# Side-chain changes in an antibody Fv designed against HapK

The target was the REDY-like protein HapK from the Terrabacteria group.

Target sequence: MPVVFFLNKLRDGVDPDAYEKWIREVDYPTARALPQIKSYVVAKIDGTLDGKPSPYPYIERVEITDLAEYQAALANGEGMEDFFNQWSSFVGESIAVHGEEIE

Starting Fv, with the heavy chain (HC) and light chain (LC) each numbered sequentially: VH: QVQLVQSGAEVKKPGASVKVSCKASGYDIRSPTVNWMRQAPGQGLEWMGWILFDIDMITYADKFQGRVTFTLDTSISTAYMELSRLRSDDTAVYYCARPSSRNRDKEYWGQGTLVTVSS VL: DVVMTQSPLSLPVTLGQPASISCRSSQSLLDFLGLDRLHWYLQKPGQSPQLLIYLASNRASGVPDRFSGSGSGTDFTLKISRVEAEDVGVYYCMQNVLSHRTFGQGTKLEIK

The predicted pose of the binder on its target:
Amino acid sequence: MPVVFFLNKLRDGVDPDAYEKWIREVDYPTARALPQIKSYVVAKIDGTLDGKPSPYPYIERVEITDLAEYQAALANGEGMEDFFNQWSSFVGESIAVHGEEIE
Amino acid sequence: QVQLVQSGAEVKKPGASVKVSCKASGYDIRSPTVNWMRQAPGQGLEWMGWILFDIDMITYADKFQGRVTFTLDTSISTAYMELSRLRSDDTAVYYCARPSSRNRDKEYWGQGTLVTVSS
Amino acid sequence: DVVMTQSPLSLPVTLGQPASISCRSSQSLLDFLGLDRLHWYLQKPGQSPQLLIYLASNRASGVPDRFSGSGSGTDFTLKISRVEAEDVGVYYCMQNVLSHRTFGQGTKLEIK
């Protein structure tokens, strides 16, 4: 099952509550309207198991239909440039990885 | 035909404020983002910031932080940029721009508003 | 801040000849999708800027196919295969890989 994970760090000075509101009101509706996205969730990471702050306080899991189709939808989709500008106002650093879930 | 129509040219003295309007007309203006730029005479483009009106998010470029305010009146489809404590080096043409909500390959720009700051 | 550097700043060209404009950024413009967030604008005399090329290589609506963009990461090029009189103006590259847009200094294209 093809998946993409995003390991995100917010920009300095960004209010986490504002980011989470944006996730609920804009990010989730936008992502869930794309046929190339089967499932989309964002986890708020409380810390490492040994009690330290996470280097990535937010992790996105995206279940997709196909990597090329997913990338094309984000590159060429209606409203995607505006969506990216919004996302980049919150997220200052991101590592995006893709693969297959082991069933 | 989507148009962004900006308010007319203004002449201001140093220390005053100016408020530039940017009214959207035509069909689909559902894009939530308005960018503001300026261009001093004979110079290049400079980004001032943007406002995302759906969730009341605003970003100001560092240079303008504390002097610029973006506001919206959604009932008349109009965005505003107010710049305070004007200096002579604020003389420029000010532009608003909005992306198309339907087409990534289209961006709408206002006609520009010349603001002249002179003593 | 991401610094965008254009070359040349002045570009006199004979009608019908090719033209090439370089844009270099102080850091990579690749986003998390592997897309280069580099765009090209043309400001014709007396007009507002208009989008020519988005995401490094895609022509905006209504832009003739004699315009092409290329490059990746930090080094980008706009090419005009055959310059026409209507191509006169100032060309800007712009990045938005970070929330703050930054523009190159501009390249003034003139007909010799």

All structures and effects came from comparing computational predictions, and none was measured.

## Round 1: LC F32V

LC F32V, in CDR-L1, was expected to enhance affinity and gave the first new incumbent, or best design so far. The phenylalanine had rested against target F6, F84 and W87. Valine gave up F84, kept the other two and reached target S94, I95 and A96, suggesting that a compact hydrophobic side chain fitted better beside this strand.

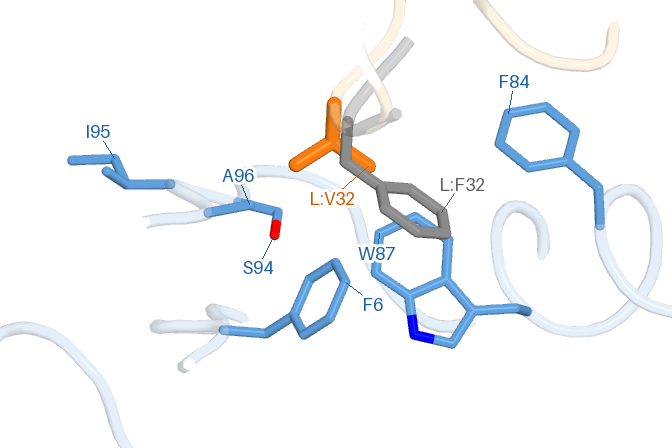
LC F32V is shown with the old side chain in gray, the new one in orange, and target F6, F84, W87, S94, I95 and A96 in blue. Only one of the repeated predictions is pictured each time, with dashes for its possible hydrogen bonds; the text counts only contacts that most of the models share.

## Round 2: HC W50S/R102N and LC D31F

Computed binding went down with HC W50S/R102N and LC D31F. In CDR-H2, HC W50 had covered target N85 and S89, whereas serine made no stable contact. HC N102 lost a marginal contact with target E78, and HC I55 left target W22. LC F31 gained target W87, apparently too little to offset these losses.

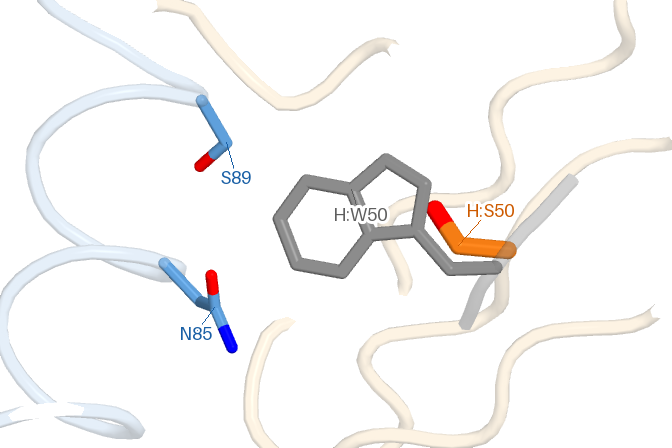
HC W50S is shown with target N85 and S89.

## Round 3: HC R102K

HC R102K, in CDR-H3, left computed binding essentially unchanged and was not kept. Lysine lay against target E78, which arginine had only grazed. Both offer a positive charge near this acidic loop residue, which may explain their equivalence.

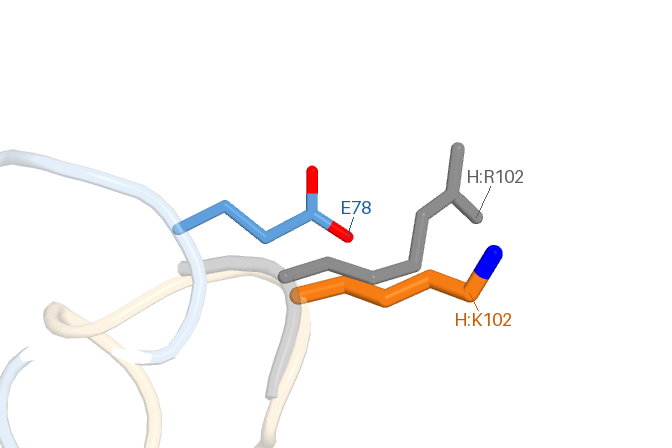
HC R102K is shown beside target E78.

## Round 4: HC S101M and LC D31M/R37M

HC S101M with LC D31M/R37M was expected to reduce affinity sharply. In CDR-L1, LC M37 kept the contact with target F84 but lost arginine's salt bridge to target E81. HC R104 also lost contacts with target A75 and E81. LC M31 reached target W87, while HC M101 remained marginal. Poorer charge pairing at E81 was a plausible cause, although no change was tested alone.

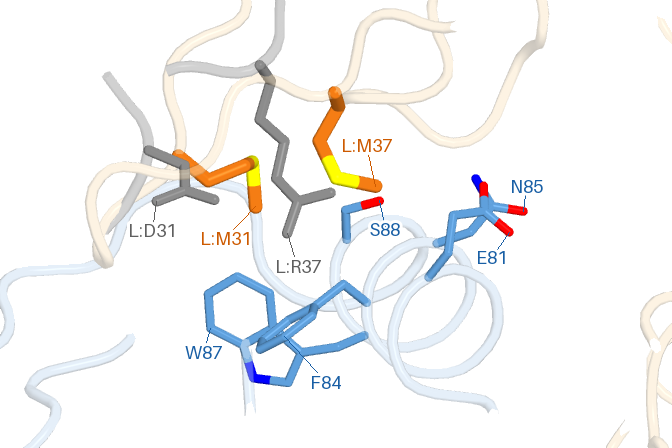
LC R37M/D31M is shown with target E81, F84, N85, W87 and S88.

## Round 5: HC T33S/R104G and LC L35R

With HC T33S/R104G and LC L35R, computed binding fell. HC R104, in CDR-H3, had hydrogen-bonded to the backbone of target L74 and A75 and paired with E81, and glycine replaced none of this. The Fv adopted a different pose, in which HC S33 bonded to target E81 and N85 instead of D82, and LC R35 paired with D82 where leucine had touched target A75. The rearrangement obscured individual contributions.

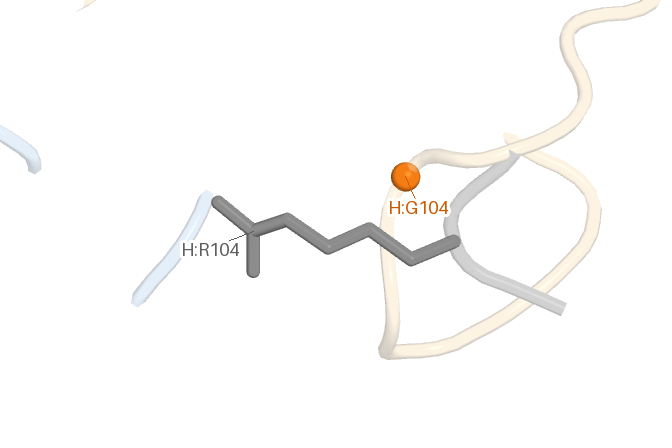
HC R104G is shown with the old binder overlaid on the new pose and no target residue near enough to draw.

## Round 6: HC P32S and LC L33F/S99G

Computed binding went up with HC P32S and LC L33F/S99G, and all three entered the incumbent. In CDR-L1, LC F33 kept leucine's contacts with target F6 and L74, added F84 and W87, and made a backbone hydrogen bond to target Q71. HC S32 and LC G99 loosened contacts with target D82 and S88, respectively. Fuller coverage of the aromatic patch was the likeliest benefit, though it was not isolated.

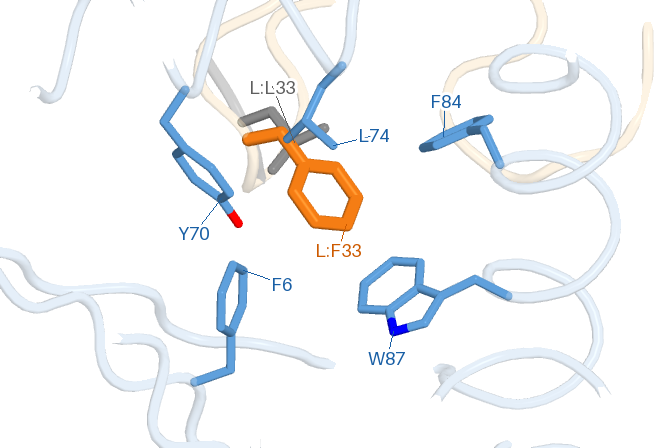
LC L33F is shown among target F6, Y70, L74, F84 and W87.

## Round 7: HC P99R and LC V97L/L98N

HC P99R and LC V97L/L98N were together expected to enhance affinity and were carried forward. In CDR-H3, proline had only brushed target E81 and D82, whereas arginine formed a salt bridge with E81. In CDR-L3, LC L97 stayed marginal and LC N98 lost a backbone hydrogen bond to target R11. The added charge pair may have outweighed that loss.

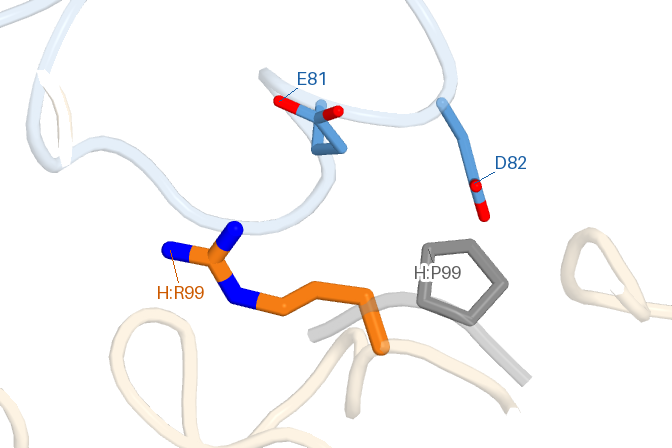
HC P99R is shown with target E81 and D82.

## Round 8: HC R104Q and LC D31L/F33V

HC R104Q with LC D31L/F33V lowered computed binding. HC Q104 hydrogen-bonded to the target backbone at A75 and E81 instead of N76, but carried no charge. LC L31 settled against target F84, while LC V33 lost target W87 and the backbone bond to Q71. Removing the charge, the aromatic ring or both could have accounted for the decline.

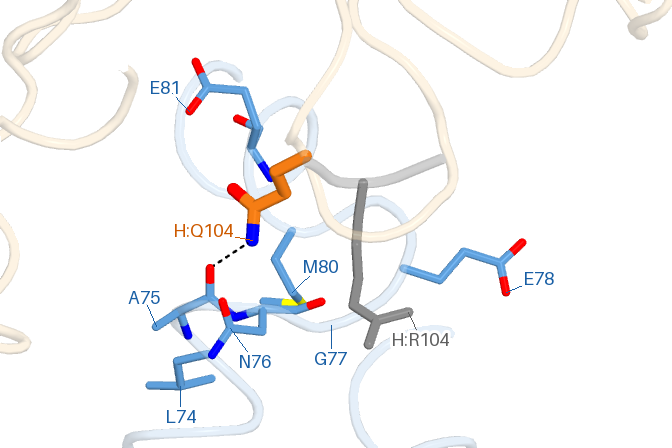
HC R104Q is shown with target L74, A75, N76, G77, E78, M80 and E81.

## Round 9: LC N96S

The single change LC N96S, in CDR-L3, was expected to reduce affinity. Asparagine had hydrogen-bonded to target E81, whereas serine only skimmed E81 and F84. HC R104 also lost packing against target N76. Serine is polar too, but was probably too short to hold the carboxylate.

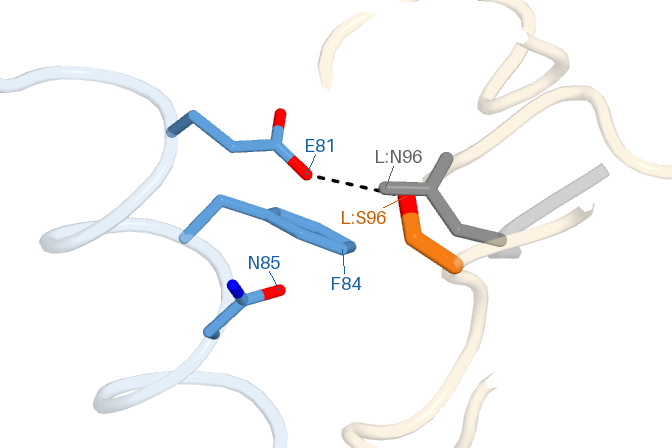
LC N96S is shown with target E81, F84 and N85.

## Round 10: HC R102K and LC N96K/N98D

Computed binding declined with HC R102K and LC N96K/N98D. LC K96 replaced the hydrogen bond to target E81 with a salt bridge, but LC R37 lost its own bridge to that residue. LC D98 gained a backbone bond to target R11, and HC K102 stayed marginal. The lysine at LC 96 appeared to displace an existing partner of E81.

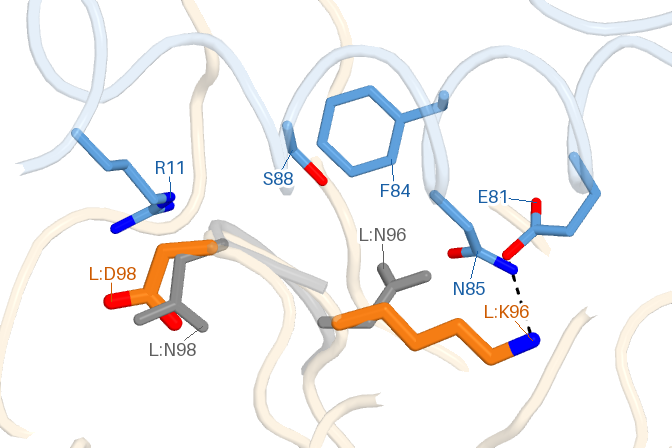
LC N96K/N98D is shown with target R11, E81, F84, N85 and S88.

## Round 11: HC S101N/R104L and LC Y54V

HC S101N/R104L with LC Y54V was expected to reduce affinity. Target N76 lost two hydrogen bonds, one from HC R104 to its backbone and one from the framework residue LC Y54. Neither aliphatic replacement could supply such a bond, and a new backbone bond between HC N101 and target G79 seemingly did not compensate.

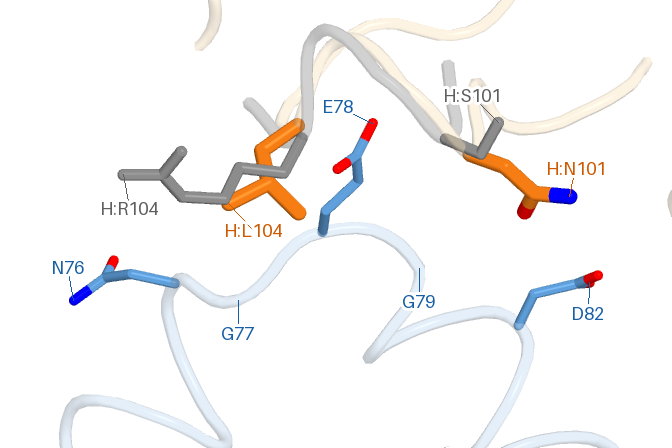
HC R104L/S101N is shown with target N76, G77, E78, G79 and D82.

## Round 12: HC W50N/L52S and LC D31L

After HC W50N/L52S and LC D31L, computed binding went down. In CDR-H2, HC W50 and L52 had lain against target N85 and Q86, and their smaller, polar replacements made no lasting contact. LC L31 gained packing against target F84. As in round 2, this stretch of target helix seemed to favor bulky partners despite being polar itself.

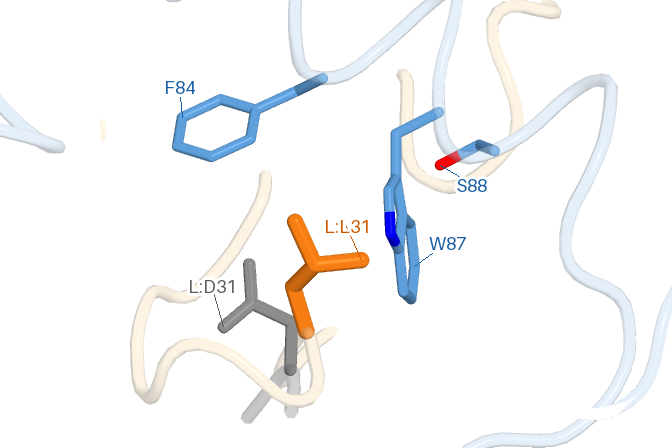
LC D31L is shown with target F84, W87 and S88.

## Round 13: HC V34L/R102K and LC D36Q

HC V34L/R102K with LC D36Q raised computed binding, and the variant became the incumbent. HC K102 sat more closely against target E78, and HC T33 gained a hydrogen bond to target N85. Neither HC 34 in CDR-H1 nor LC 36 in CDR-L1 had a stable target contact before or after. Since HC R102K alone had been neutral, the contacts did not clearly explain the gain, which may have come from altered loop shape.

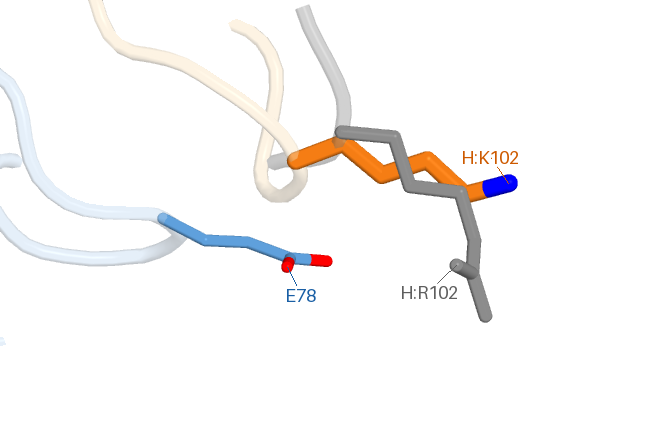
HC R102K is shown next to target E78.

## Round 14: HC R104P and LC N96K/N98D

HC R104P and LC N96K/N98D were expected to reduce affinity. HC P104 still touched target N76 but lost the bond to the A75 backbone and the salt bridge to E81. As in round 10, LC D98 bonded to target R11, and LC K96 paired with target E81 while LC R37 let go, again suggesting competition.

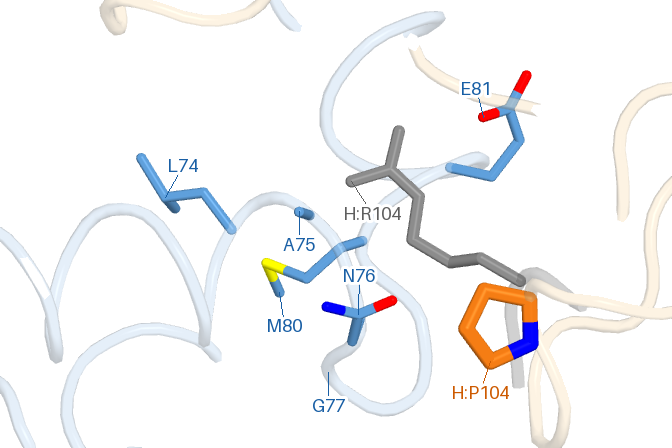
HC R104P is shown with target L74, A75, N76, G77, M80 and E81.

## Round 15: HC L52N and LC Y54F/N96S

Computed binding dropped with HC L52N and LC Y54F/N96S. HC N52 preserved the contact with target Q86, but LC F54, lacking the hydroxyl, lost the hydrogen bond to target N76, and LC S96 lost the one to target E81. HC T33 and W50 also disengaged from target N85. These losses probably outweighed new bonds from LC R101 to E81 and N85.

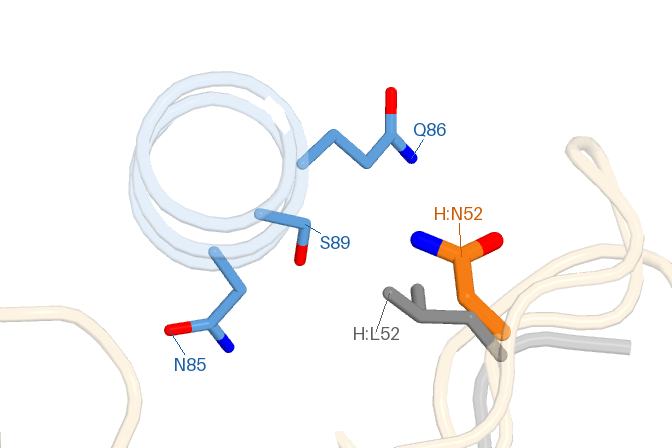
HC L52N is shown with target N85, Q86 and S89.

## Round 16: HC R104L and LC R37K/N96S

The combination of HC R104L and LC R37K/N96S was expected to reduce affinity. It removed two salt bridges and a hydrogen bond from target E81, which gained only a bridge from LC R101 in return. LC K37 kept its charge and its contact with target F84 yet did not pair with E81, hinting that arginine's reach or geometry mattered.

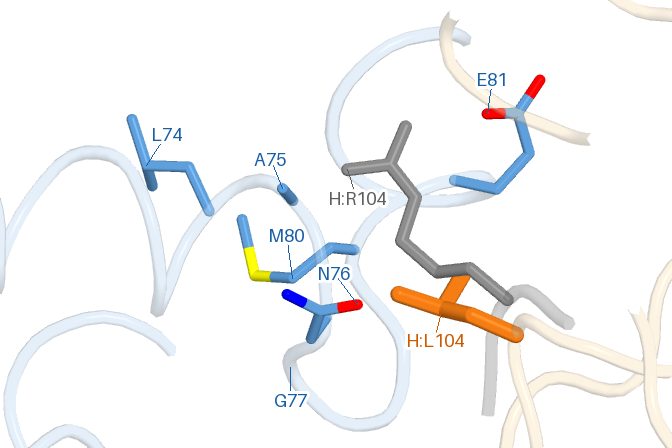
HC R104L is shown with target L74, A75, N76, G77, M80 and E81.

## Round 17: HC D54N

HC D54N, in CDR-H2, sent computed binding steeply down. Aspartate had made no stable target contact, whereas asparagine hydrogen-bonded to the backbone of target V91 in a different pose. The aspartate may have supported the original arrangement through its charge or the loop's conformation, but the contacts did not reveal why the effect was so large.

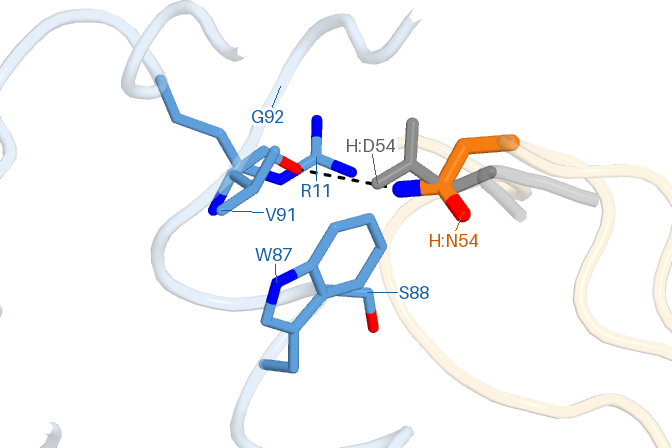
HC D54N is shown with target R11, W87, S88, V91 and G92, with the old binder overlaid on the new pose.

## Round 18: HC I55D

HC I55D, also in CDR-H2, made little difference to computed binding, and the incumbent stayed. Isoleucine had rested on target Q86 and F90, while aspartate only grazed target V26. HC M57 picked up Q86, which may have cushioned the loss.

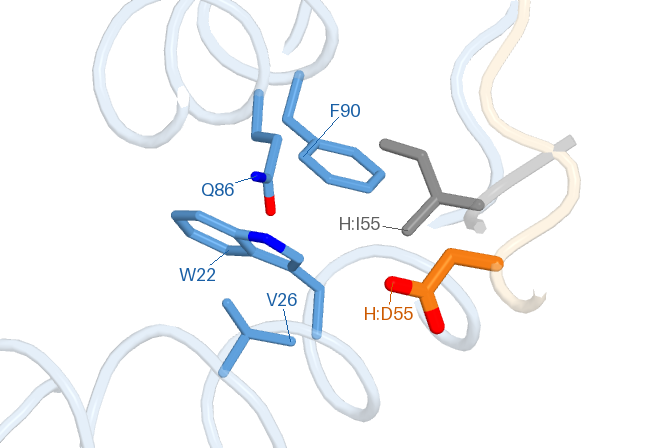
HC I55D is shown with target W22, V26, Q86 and F90.

## The design carrying HC P32S/V34L/P99R/R102K and LC F32V/L33F/D36Q/V97L/L98N/S99G

The best design was the incumbent from round 13, which also carried the changes of rounds 1, 6 and 7. Its computed binding was far above that of the starting Fv, and its interface was predicted with confidence.

Final sequence: VH: QVQLVQSGAEVKKPGASVKVSCKASGYDIRSSTLNWMRQAPGQGLEWMGWILFDIDMITYADKFQGRVTFTLDTSISTAYMELSRLRSDDTAVYYCARRSSKNRDKEYWGQGTLVTVSS VL: DVVMTQSPLSLPVTLGQPASISCRSSQSLLDVFGLQRLHWYLQKPGQSPQLLIYLASNRASGVPDRFSGSGSGTDFTLKISRVEAEDVGVYYCMQNLNGHRTFGQGTKLEIK

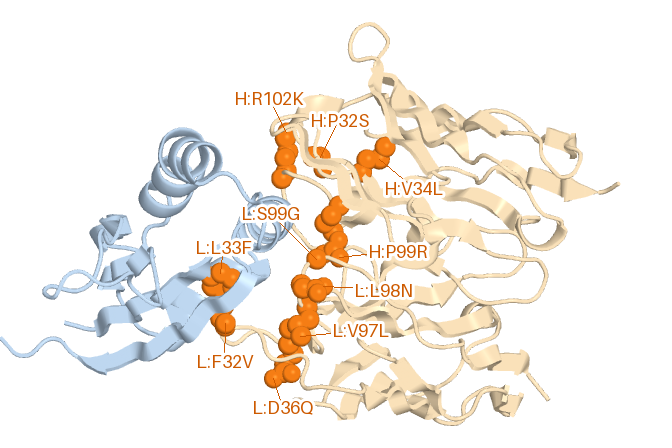
The whole final complex is shown with the target in pale blue, the binder in pale orange and side chains that differ from the start as orange spheres.

## What the predictions favored against HapK

The predictions favored hydrophobic CDR-L1 side chains over target F6, L74, F84 and W87, with size matched to position. A compact valine suited LC 32 and an aromatic ring appeared to suit LC 33, while LC L35 covered neighboring target Q71, L74 and A75.

They also favored a polar network centered on target E81, with arginines at HC 99, HC 104 and LC 37 and a neutral amide at LC 96. Nearby, HC R104 bonded to the backbone of target A75, the LC Y54 hydroxyl to target N76, and the HC S101 backbone to target G79. Along the helix, HC T33 bonded to target D82 and N85, and the bulky HC W50, L52 and M57 covered target N85, Q86, S89 and F90. HC 102 accepted either arginine or lysine, and HC 55 tolerated aspartate.

The clearest changes to avoid, each tested alone, were LC N96S and HC D54N, the latter at a position with no stable target contact. Computed binding also fell in every combination that replaced HC R104, HC W50, LC R37 or LC Y54, placed lysine at LC 96, or made LC D31 hydrophobic, although those effects were not separated from the accompanying changes.